Q: The target is a DUF3253 domain-containing protein from Aquiflexum gelatinilyticum.

Target sequence: MANFPDSENPNILTLAIMEMCRVRKGEEFRPEDVVKWLFPESWEYFVEDVHAAMDDLQKKGKIEVLENGEPVCSEGFANADLRIRSKS

Starting nanobody, numbered sequentially: QVQLQESGGGLVQPGGSLRLSCAASGSFRFDSMTGWYRQDPGKGRELVALIVEDGSSGYAGSVKGRFTISRDNAKNTVYLEMSSLKPEDTAVYYCNAFKDEGKSGLTTFWGQGTQVTVSS

In silico complex, binder last:
Amino acid sequence: MANFPDSENPNILTLAIMEMCRVRKGEEFRPEDVVKWLFPESWEYFVEDVHAAMDDLQKKGKIEVLENGEPVCSEGFANADLRIRSKS
Amino acid sequence: QVQLQESGGGLVQPGGSLRLSCAASGSFRFDSMTGWYRQDPGKGRELVALIVEDGSSGYAGSVKGRFTISRDNAKNTVYLEMSSLKPEDTAVYYCNAFKDEGKSGLTTFWGQGTQVTVSS
């Protein structure tokens, strides 16, 4: 079992993404920045989880996801130069 | 330099309650994301609870319904209220906070920890 909340309740990562949106004041950031902050020594194990939280927030219209500076609407973000920005 | 200090740990029987506090030295203000983590010897650190700027909070599944994180802005203190404690809650508990340094990134601060022991 992973060292963060169970996989059926991604609330922690969702809250952390939205808080980083607030703190960065509309500047973009990588999803990896969120888990590097929360889990600095083990963040690599949580990369899939933070991408899932990002995808969920994007589908709910809470954030923009960008690739090469352009908004995208896609699933399967396994390749990786994605950025997050607050929608408003 | 900012230091965080946890307090409120101790020895408690199963089913008991404790309240942990996290205070900061200097001019640091708890005005953004703060988390409580715990760690058993020889194991990885587990995120237990998180509170964000607007007071929204999230919890690990293992403590949901038993622990509550809160922030008192007037006292500049973050709390973890723990109830229905179980032996598996035994750990050193750490608070973690951060300060946004703009494009230089986020600076994080950890406390030195407070021991919680749940044993009959």
């Amino acid at each position: 079992m992973a060292n963060f909340p169970d996989s059926e309740n991604p609330n922690i990562l969702t809250l952390a993404i939205m808080e980083m949106c607030r703190v960065r004041k509309g500047e973009e950031f990588r999803p990896e920045d969120v888990v590097k902050w929360l889990f600095p020594e083990s963040w690599e194990y949580f990369v899939e989880d933070v991408h899932a939280a990002m995808d969920d927030l994007q589908k709910k219209g809470k954030i923009e996801v960008l690739e090469n500076g352009e908004p995208v609407c896609s699933e399967g973000f396994a390749n990786a130069d994605l950025r997050i920005r607050s929608k408003s | 330099q900012v230091q965080l200090q946890e307090s409120g740990g101790g020895l408690v029987q199963p089913g008991g309650s404790l309240r942990l506090s996290c205070a900061a030295s200097g001019s640091f203000r708890f005005d953004s994301m703060t988390g409580w983590y715990r760690q058993d010897p020889g194991k990885g650190r587990e995120l237990v609870a998180l509170i964000v700027e607007d007071g929204s909070s999230g919890y690990a599944g293992s403590v949901k319904g038993r622990f509550t994180i809160s922030r008192d802005n007037a006292k500049n203190t973050v709390y973890l209220e723990m109830s229905s404690l179980k032996p598996e809650d035994t750990a050193v508990y750490y608070c973690n906070a951060f300060k946004d340094e703009g494009k230089s990134g986020l600076t994080t601060f950890w406390g030195q920890g407070t021991q919680v022991t749940v044993s009959s």

A: All structures and outcomes here are model predictions, and experiments might show something different.

Q: The first variant changes the binder by Ser57Arg + Phe98Trp + Asp100Glu. In CDR2, Ser57 grazes target Leu15; in CDR3, Phe98 rests against target Val23 and Trp37, and Asp100 against Val23. What happens?

A: The set is predicted to be tolerated, with no real gain, so the starting design remains the incumbent. Glu100 forms a salt bridge with target Arg22, but Trp98 keeps only Trp37, and binder Glu53 loses its backbone hydrogen bond to target Glu19. These effects may cancel.

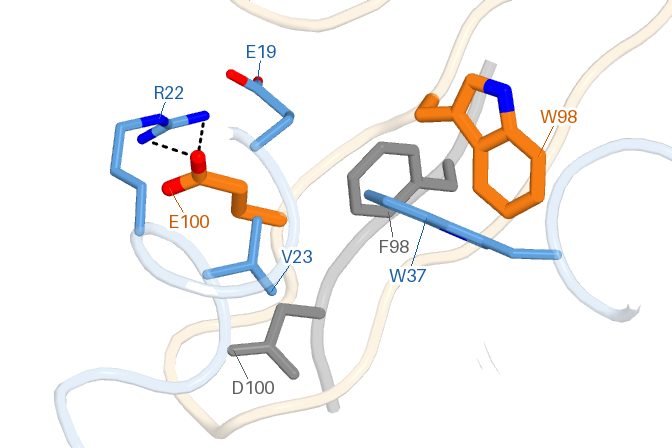
Phe98Trp + Asp100Glu near target Glu19, Arg22, Val23 and Trp37, with old side chains gray, new ones orange and target residues blue. Here and below, any dashes link polar atoms that lie close in one sampled model; the text goes by what most predictions agree on, which may be fewer bonds.

Q: What about Phe98Leu + Leu106Thr? Both original CDR3 residues lean on target Trp37.

A: This is a predicted gain, and it becomes the incumbent. Leu98 stays against Trp37 while giving up Val23, and Thr106 just brushes target Arg24. Less bulk may fit better around the tryptophan, though neither change can be credited alone.

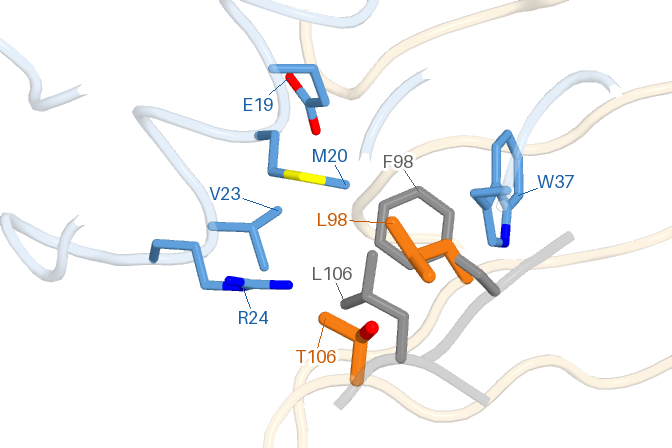
Phe98Leu + Leu106Thr with target Glu19, Met20, Val23, Arg24 and Trp37.

Q: In CDR2, Val52 lies against target Glu19, while Thr106 has that light contact with Arg24. How does Val52Ile + Thr106Ser fare?

A: The pair is predicted to be tolerated, leaving the incumbent in place. The longer Ile52 also reaches target Leu15, and Ser106 still brushes Arg24. Both changes are conservative, which probably explains the similar result.

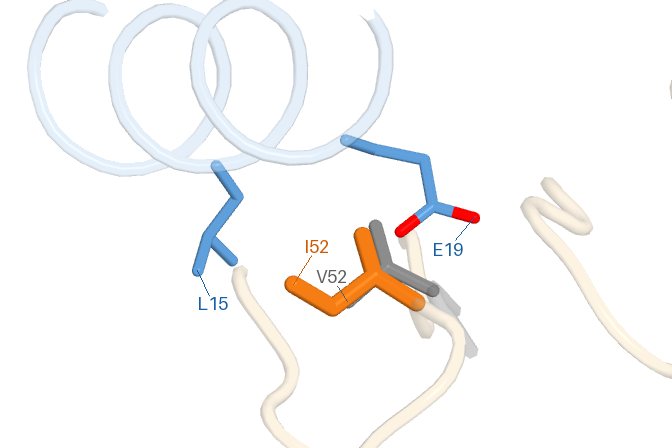
Val52Ile beside target Leu15 and Glu19.

Q: Consider Phe30Met + Leu98Phe + Ser104Gly. Leu98 meets target Trp37; Phe30 in CDR1 and Ser104 in CDR3 have no lasting target contact.

A: The combination is predicted to be damaging and is dropped. Phe98 still meets Trp37, and Gly104 makes a backbone hydrogen bond to target Arg24, but binder Ser32 loses its hydrogen bond to target Glu19. That bond may matter more than the new one.

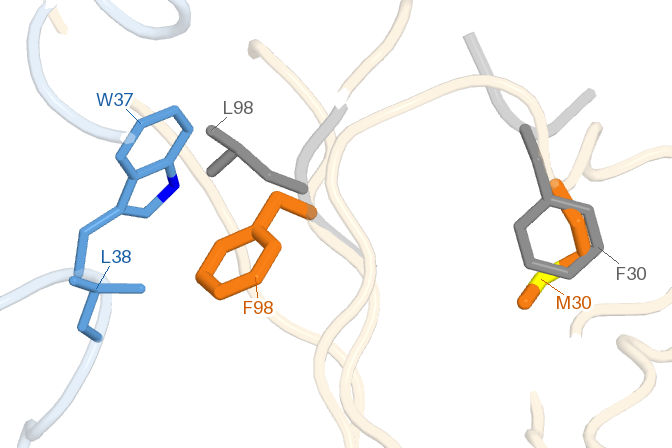
Leu98Phe + Phe30Met, shown with target Trp37 and Leu38.

Q: And Asp54Ser + Asp100Tyr? Asp54 in CDR2 stays clear of the target, and Asp100 touches target Val23.

A: The prediction is essentially unchanged, so the incumbent stands. Tyr100 spreads across target Val23 and Arg24 and hydrogen-bonds to Glu27, while binder Val52 reaches target Leu15. The ring evidently has room, but the contacts don't explain why no gain follows.

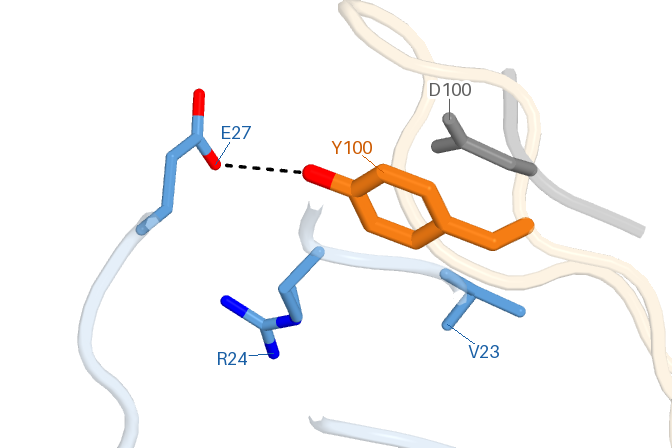
Asp100Tyr near target Val23, Arg24 and Glu27.

Q: Ser32 in CDR1 hydrogen-bonds to target Glu19. In CDR2, Leu50 sits against target Trp37 and Leu38, and Gly58 skims Asn11, Ile12 and Leu15. What comes of Ser32Val + Leu50Arg + Gly58Ser?

A: A large predicted loss rules it out. No reliable binding arrangement emerges, so new contacts cannot be described. Valine cannot replace serine's hydroxyl, and arginine brings charge to a hydrophobic patch; either could be responsible.

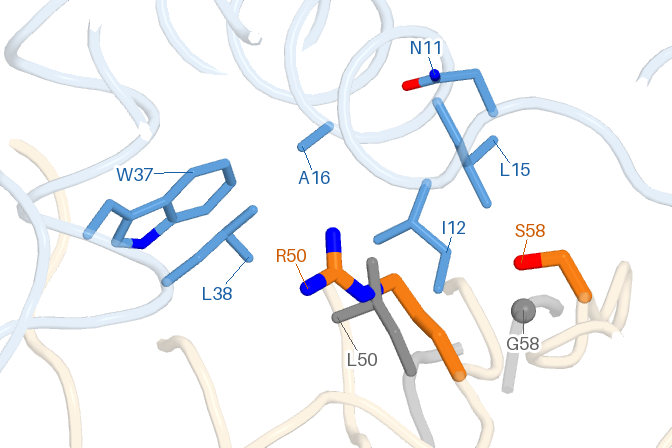
Leu50Arg + Gly58Ser with target Asn11, Ile12, Leu15, Ala16, Trp37 and Leu38.

Q: Take Ser57Arg + Leu98Val + Thr108Gln. Ser57 grazes target Asn11 and Leu15, Leu98 presses on Trp37, and Thr108 in CDR3 only brushes that ring.

A: This is predicted to be strongly damaging and is discarded. Val98 and Gln108 both meet Trp37, but the nanobody repositions. Binder Asp100 gains a salt bridge with target Lys25, while binder Met33 leaves target Ala16 and Leu50 leaves target Leu38. Valine may be too short to preserve the original fit.

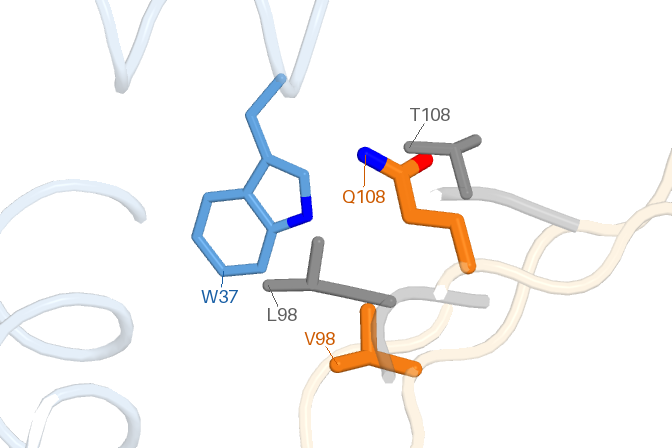
Leu98Val + Thr108Gln beside target Trp37.

Q: What of Tyr59Thr + Asn96Tyr? Tyr59 in CDR2 lightly touches target Glu8 and Ile12, and Asn96 in CDR3 lightly touches target Trp37.

A: The result is a predicted loss, and the incumbent holds. Tyr96 hydrogen-bonds to the Trp37 backbone, and Thr59 still grazes Ile12. However, the binder moves, separating its Ser32 from target Glu19 and its Met33 from target Ala16 and Glu19. The added ring may push CDR1 out of place.

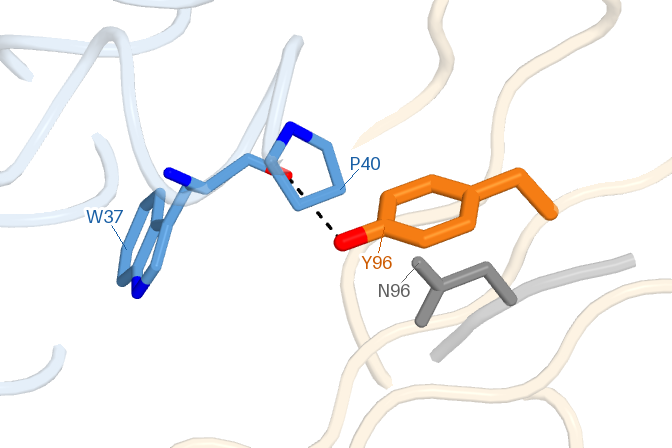
Asn96Tyr near target Trp37 and Pro40.

Q: Ser57 and Gly58 skim the target around Asn11 and Leu15, and Thr106 skims Arg24. How about Ser57Val + Gly58Ser + Thr106Val?

A: Together they are predicted to be damaging and are not kept. The binder settles differently, with Ser58 hydrogen-bonding to the backbone of target Pro10 and resting on Ile12, and Val106 meeting target Val23. These added contacts don't account for the loss.

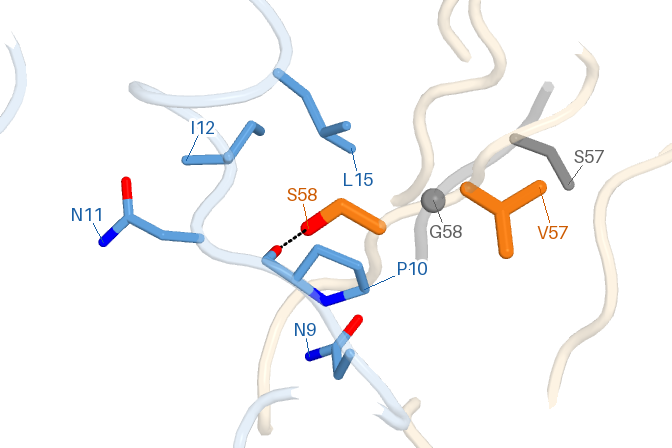
Gly58Ser + Ser57Val along target Asn9, Pro10, Asn11, Ile12 and Leu15.

Q: Suppose CDR2 takes Leu50Ala + Ser56Leu + Tyr59His. Leu50 contacts target Trp37 and Leu38, Ser56 grazes Leu15, and Tyr59 grazes Glu8 and Ile12.

A: That gives a predicted loss, so the incumbent stays. Leu56 settles against Leu15, but Ala50 only brushes Ile12, and the repositioned binder loses Met33's contact with target Glu19. Alanine probably leaves a hydrophobic gap that contact elsewhere cannot repay.

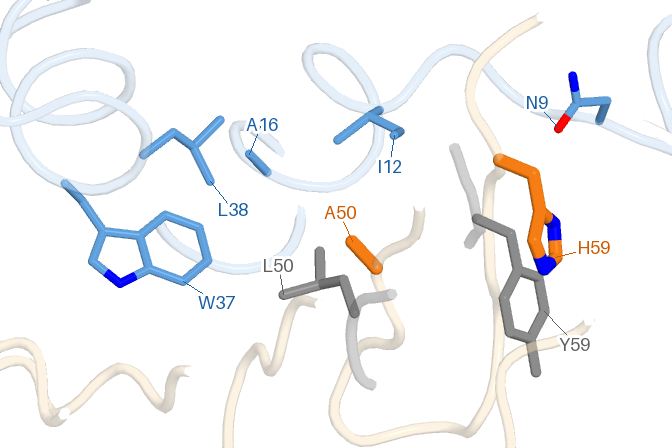
Leu50Ala + Tyr59His with target Asn9, Ile12, Ala16, Trp37 and Leu38.

Q: What does Ser57Asp + Tyr59Phe do? Ser57 lies lightly against target Asn11 and Leu15, and Tyr59 against Glu8 and Ile12.

A: It is predicted to be tolerated, without displacing the incumbent. Asp57 makes a backbone hydrogen bond with Asn11, and Phe59 still brushes Ile12. The tyrosine's hydroxyl appears dispensable at this edge of the interface.

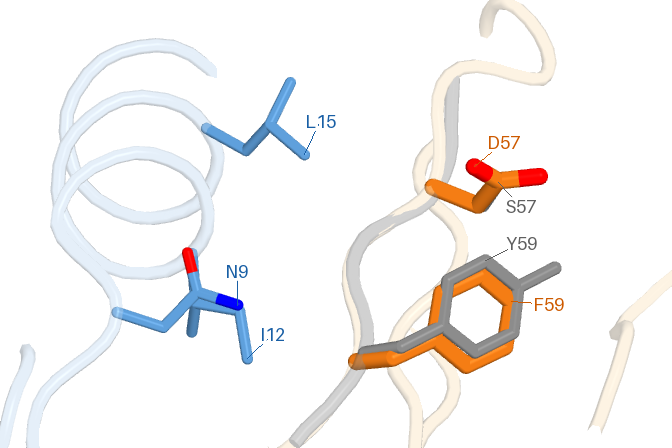
Ser57Asp + Tyr59Phe near target Asn9, Ile12 and Leu15.

Q: And Ser57Leu + Leu98Phe, where Ser57 skims target Asn11 and Leu15, and Leu98 rests on Trp37?

A: The predicted loss is large, and the variant is dropped. Leu57 grazes Leu15, Phe98 stays on Trp37, and binder Glu53 gains a salt bridge with target Arg22. The contacts offer no clear cause, though both returns to Phe98 have lost ground, suggesting that its rigid ring fits less well than leucine.

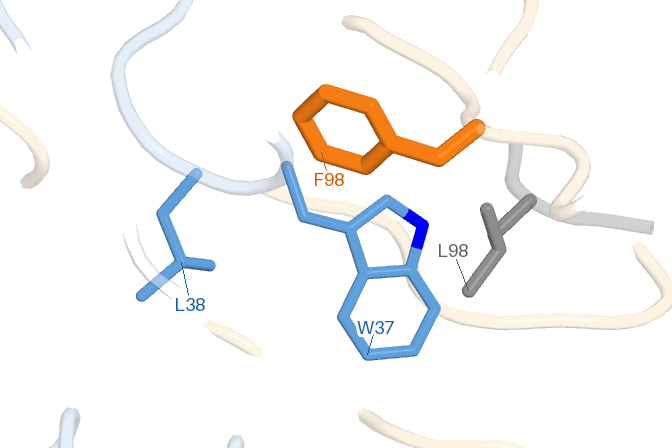
Leu98Phe beside target Trp37 and Leu38.

Q: Thr34 in CDR1 brushes target Trp37, Leu98 rests on it, and Asp100 meets target Val23. What is the outcome of Thr34Val + Leu98Met + Asp100Tyr?

A: This variant is predicted to be advantageous and takes over as the incumbent. The binder adjusts its position, with Met98 spanning Trp37 and Leu38, Tyr100 covering Val23 and Arg24, and Val34 making no lasting contact. Binder Lys99 gains a backbone hydrogen bond to target Trp37, and Val52 reaches target Leu15. Methionine's flexible reach plausibly helps, since Tyr100 brought no gain earlier, but the changes are not separated.

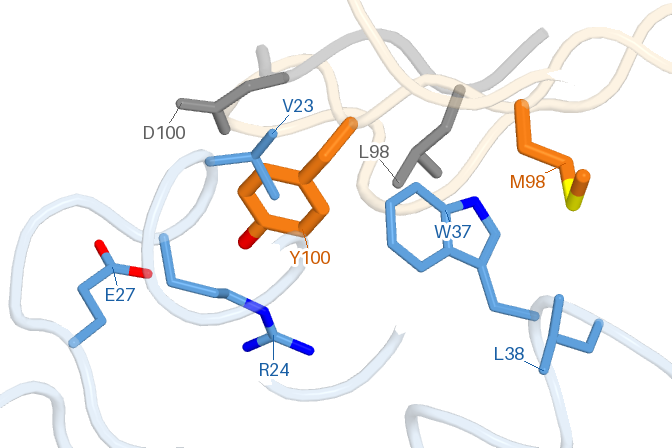
Asp100Tyr + Leu98Met with target Val23, Arg24, Glu27, Trp37 and Leu38.

Q: How does Asp31Glu + Tyr59Ile + Met98Val compare? Asp31 in CDR1 has a backbone hydrogen bond with target Arg22, Tyr59 grazes Asn9 and Ile12, and Met98 spans Trp37 and Leu38.

A: It is predicted to be severely damaging, so the incumbent remains. Glu31 keeps the Arg22 bond, but Val98 no longer reaches Leu38, and binder Lys99 and Thr106 both lose target Trp37. As before, short, branched valine seems a poor fit at 98.

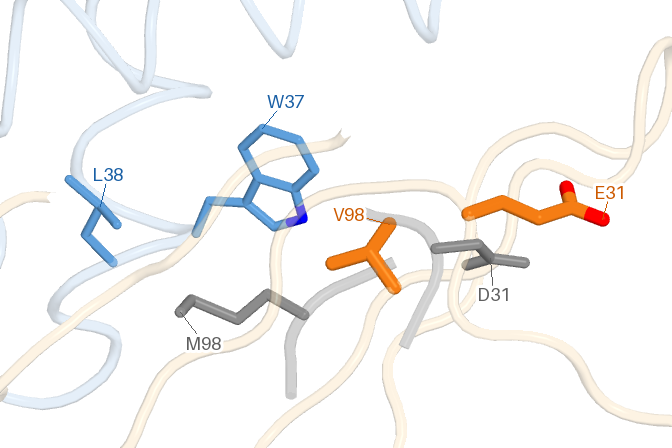
Met98Val + Asp31Glu, shown with target Trp37 and Leu38.

Q: Consider Ser32Gly + Ser57Ala + Met98Phe. Ser32 hydrogen-bonds to target Glu19, Ser57 skims Leu15, and Met98 lies across Trp37 and Leu38.

A: Here a large loss is predicted, and nothing is kept. Phe98 retains both partners, and binder Glu53 gains a salt bridge with target Arg22. Yet Gly32 only grazes Glu19, and Lys99's bond to Trp37 disappears. The missing hydroxyl and the stiffer ring may both contribute.

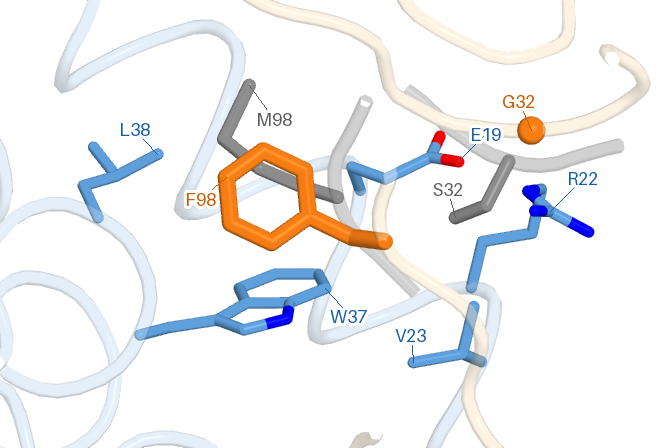
Met98Phe + Ser32Gly near target Glu19, Arg22, Val23, Trp37 and Leu38.

Q: What about Ser32Lys + Gly58Phe + Tyr100Asn? Ser32 bonds to target Glu19, Gly58 brushes Ile12 and Leu15, and Tyr100 covers Val23 and Arg24.

A: The set is predicted to be highly damaging and is set aside. Lys32 lies against Val23 instead of pairing with Glu19, Phe58 meets Ile12, and Asn100 hydrogen-bonds to Arg24 and the Val23 backbone. The binder moves, its Asp31 losing target Arg22 and both Met33 and Met98 losing target Leu38. The new bonds apparently cannot replace those contacts.

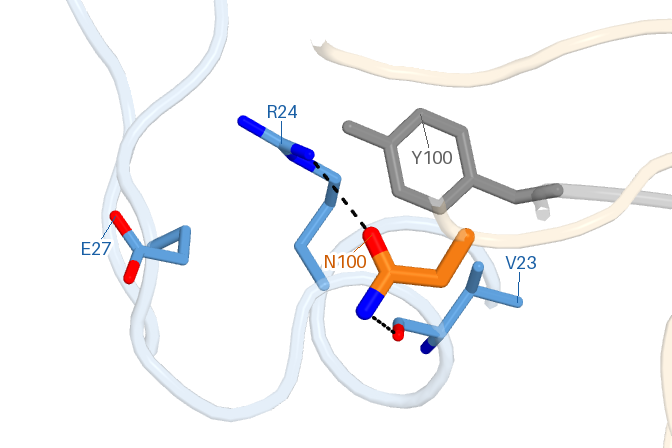
Tyr100Asn beside target Val23, Arg24 and Glu27.

Q: Asp31 has its backbone bond with target Arg22, Leu50 sits against Ile12 and Leu38, and Tyr59 skims Asn9 and Ile12. What follows from Asp31Tyr + Leu50Met + Tyr59Glu?

A: A large predicted loss leaves the incumbent in place. Tyr31 keeps the bond, but Met50 trades Leu38 for target Leu15 and Ala16. As the binder moves, its Met98 loses Leu38, its Lys99 and Thr106 lose Trp37, and its Glu53 pairs with target Arg22 while approaching Glu19. Looser CDR3 contact and repulsion between the glutamates are plausible causes.

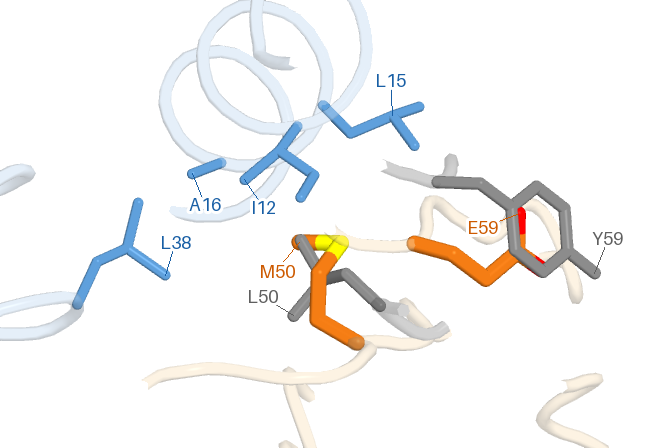
Leu50Met + Tyr59Glu with target Ile12, Leu15, Ala16 and Leu38.

Q: And Ser32Thr + Thr106Val? Ser32 hydrogen-bonds to target Glu19, and Thr106 now rests against target Trp37.

A: The pair is predicted to be strongly damaging and is discarded. Val106 keeps Trp37, but Thr32 merely grazes Glu19, Arg22 and Val23. Binder Met98 also loses Leu38, and Lys99 its bond to Trp37. Threonine's extra methyl may misdirect its hydroxyl, although Val106 has now appeared in two losses as well.

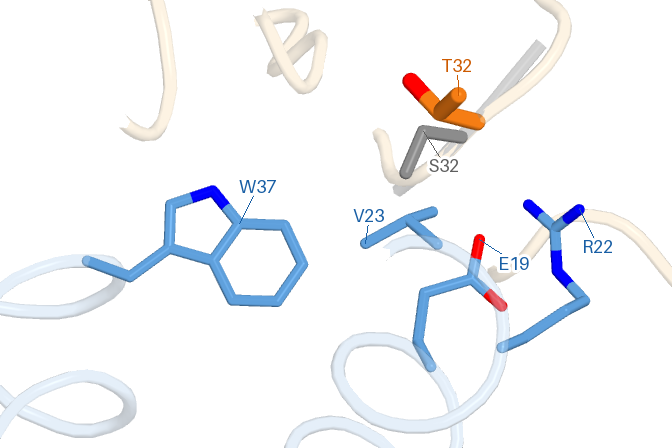
Ser32Thr near target Glu19, Arg22, Val23 and Trp37.

Q: Take Asp31Met + Met33Trp in CDR1. Asp31 makes the backbone bond with target Arg22, and Met33 nestles among target Ala16, Glu19, Trp37 and Leu38.

A: This carries a large predicted loss and is not adopted. Met31 has no lasting contact, and Trp33 keeps only Trp37 and Leu38. The displaced binder loses the contacts of Val52 with target Leu15, Met98 with Leu38, and Lys99 with Trp37, while its Glu53 nears target Glu19. Tryptophan is probably too bulky for the space methionine fills.

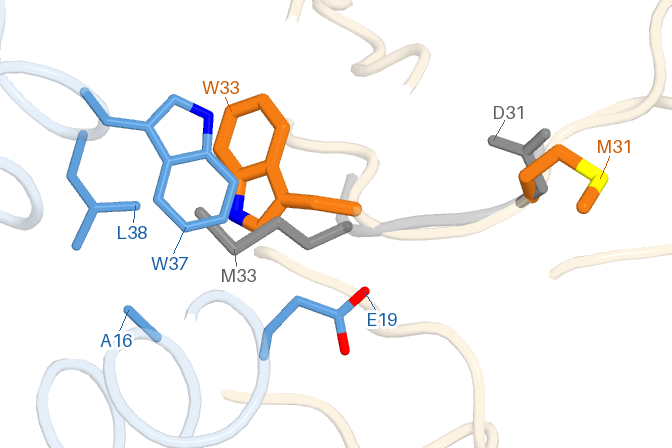
Met33Trp + Asp31Met with target Ala16, Glu19, Trp37 and Leu38.

Q: Which design is best overall?

A: The incumbent carrying Thr34Val + Phe98Met + Asp100Tyr + Leu106Thr. It is a large predicted gain over the start, with a confidently modelled interface.

Its sequence: QVQLQESGGGLVQPGGSLRLSCAASGSFRFDSMVGWYRQDPGKGRELVALIVEDGSSGYAGSVKGRFTISRDNAKNTVYLEMSSLKPEDTAVYYCNAMKYEGKSGTTTFWGQGTQVTVSS

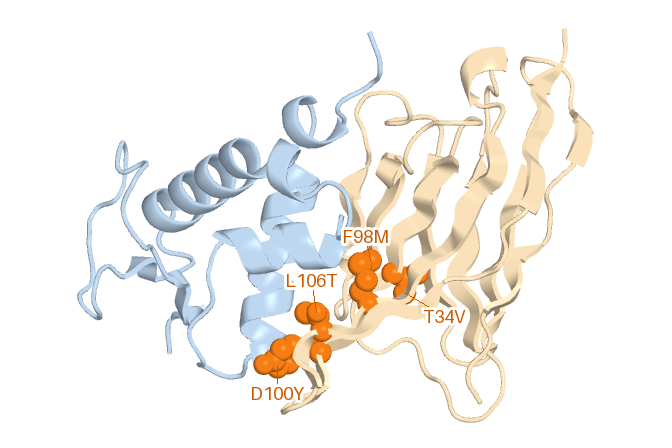
The whole final complex, with the target pale blue, the binder pale orange and side chains that differ from the start as orange spheres.

Q: What does this target want from a binder?

A: The predictions favor well-fitted hydrophobic side chains over the target's Ile12, Leu15, Ala16, Trp37 and Leu38. Binder Met33, Leu50 and Val52 cover that surface, with framework Leu47 against target Ile12 and Phe39. At binder position 98 they favor methionine or leucine, with Thr106 also beside target Trp37. Tyr100 suits target Val23 and Arg24, though its separate benefit is unproven.

They also favor a small hydrogen-bond donor, serine, at binder position 32 facing target Glu19; every variant replacing it is a large predicted loss. Hydrogen bonds involving backbone complete the interface, linking binder Asp31 to target Arg22, Glu53 to Glu19, framework Tyr37 to Leu38, and Lys99 to Trp37.

Because changes come in groups, blame is inferred. The predictions disfavor valine or phenylalanine at binder position 98, tryptophan at 33, replacing Leu50, and bringing Glu53 close to target Glu19's like charge. Extra peripheral bonds do not appear to compensate for disturbing the central fit.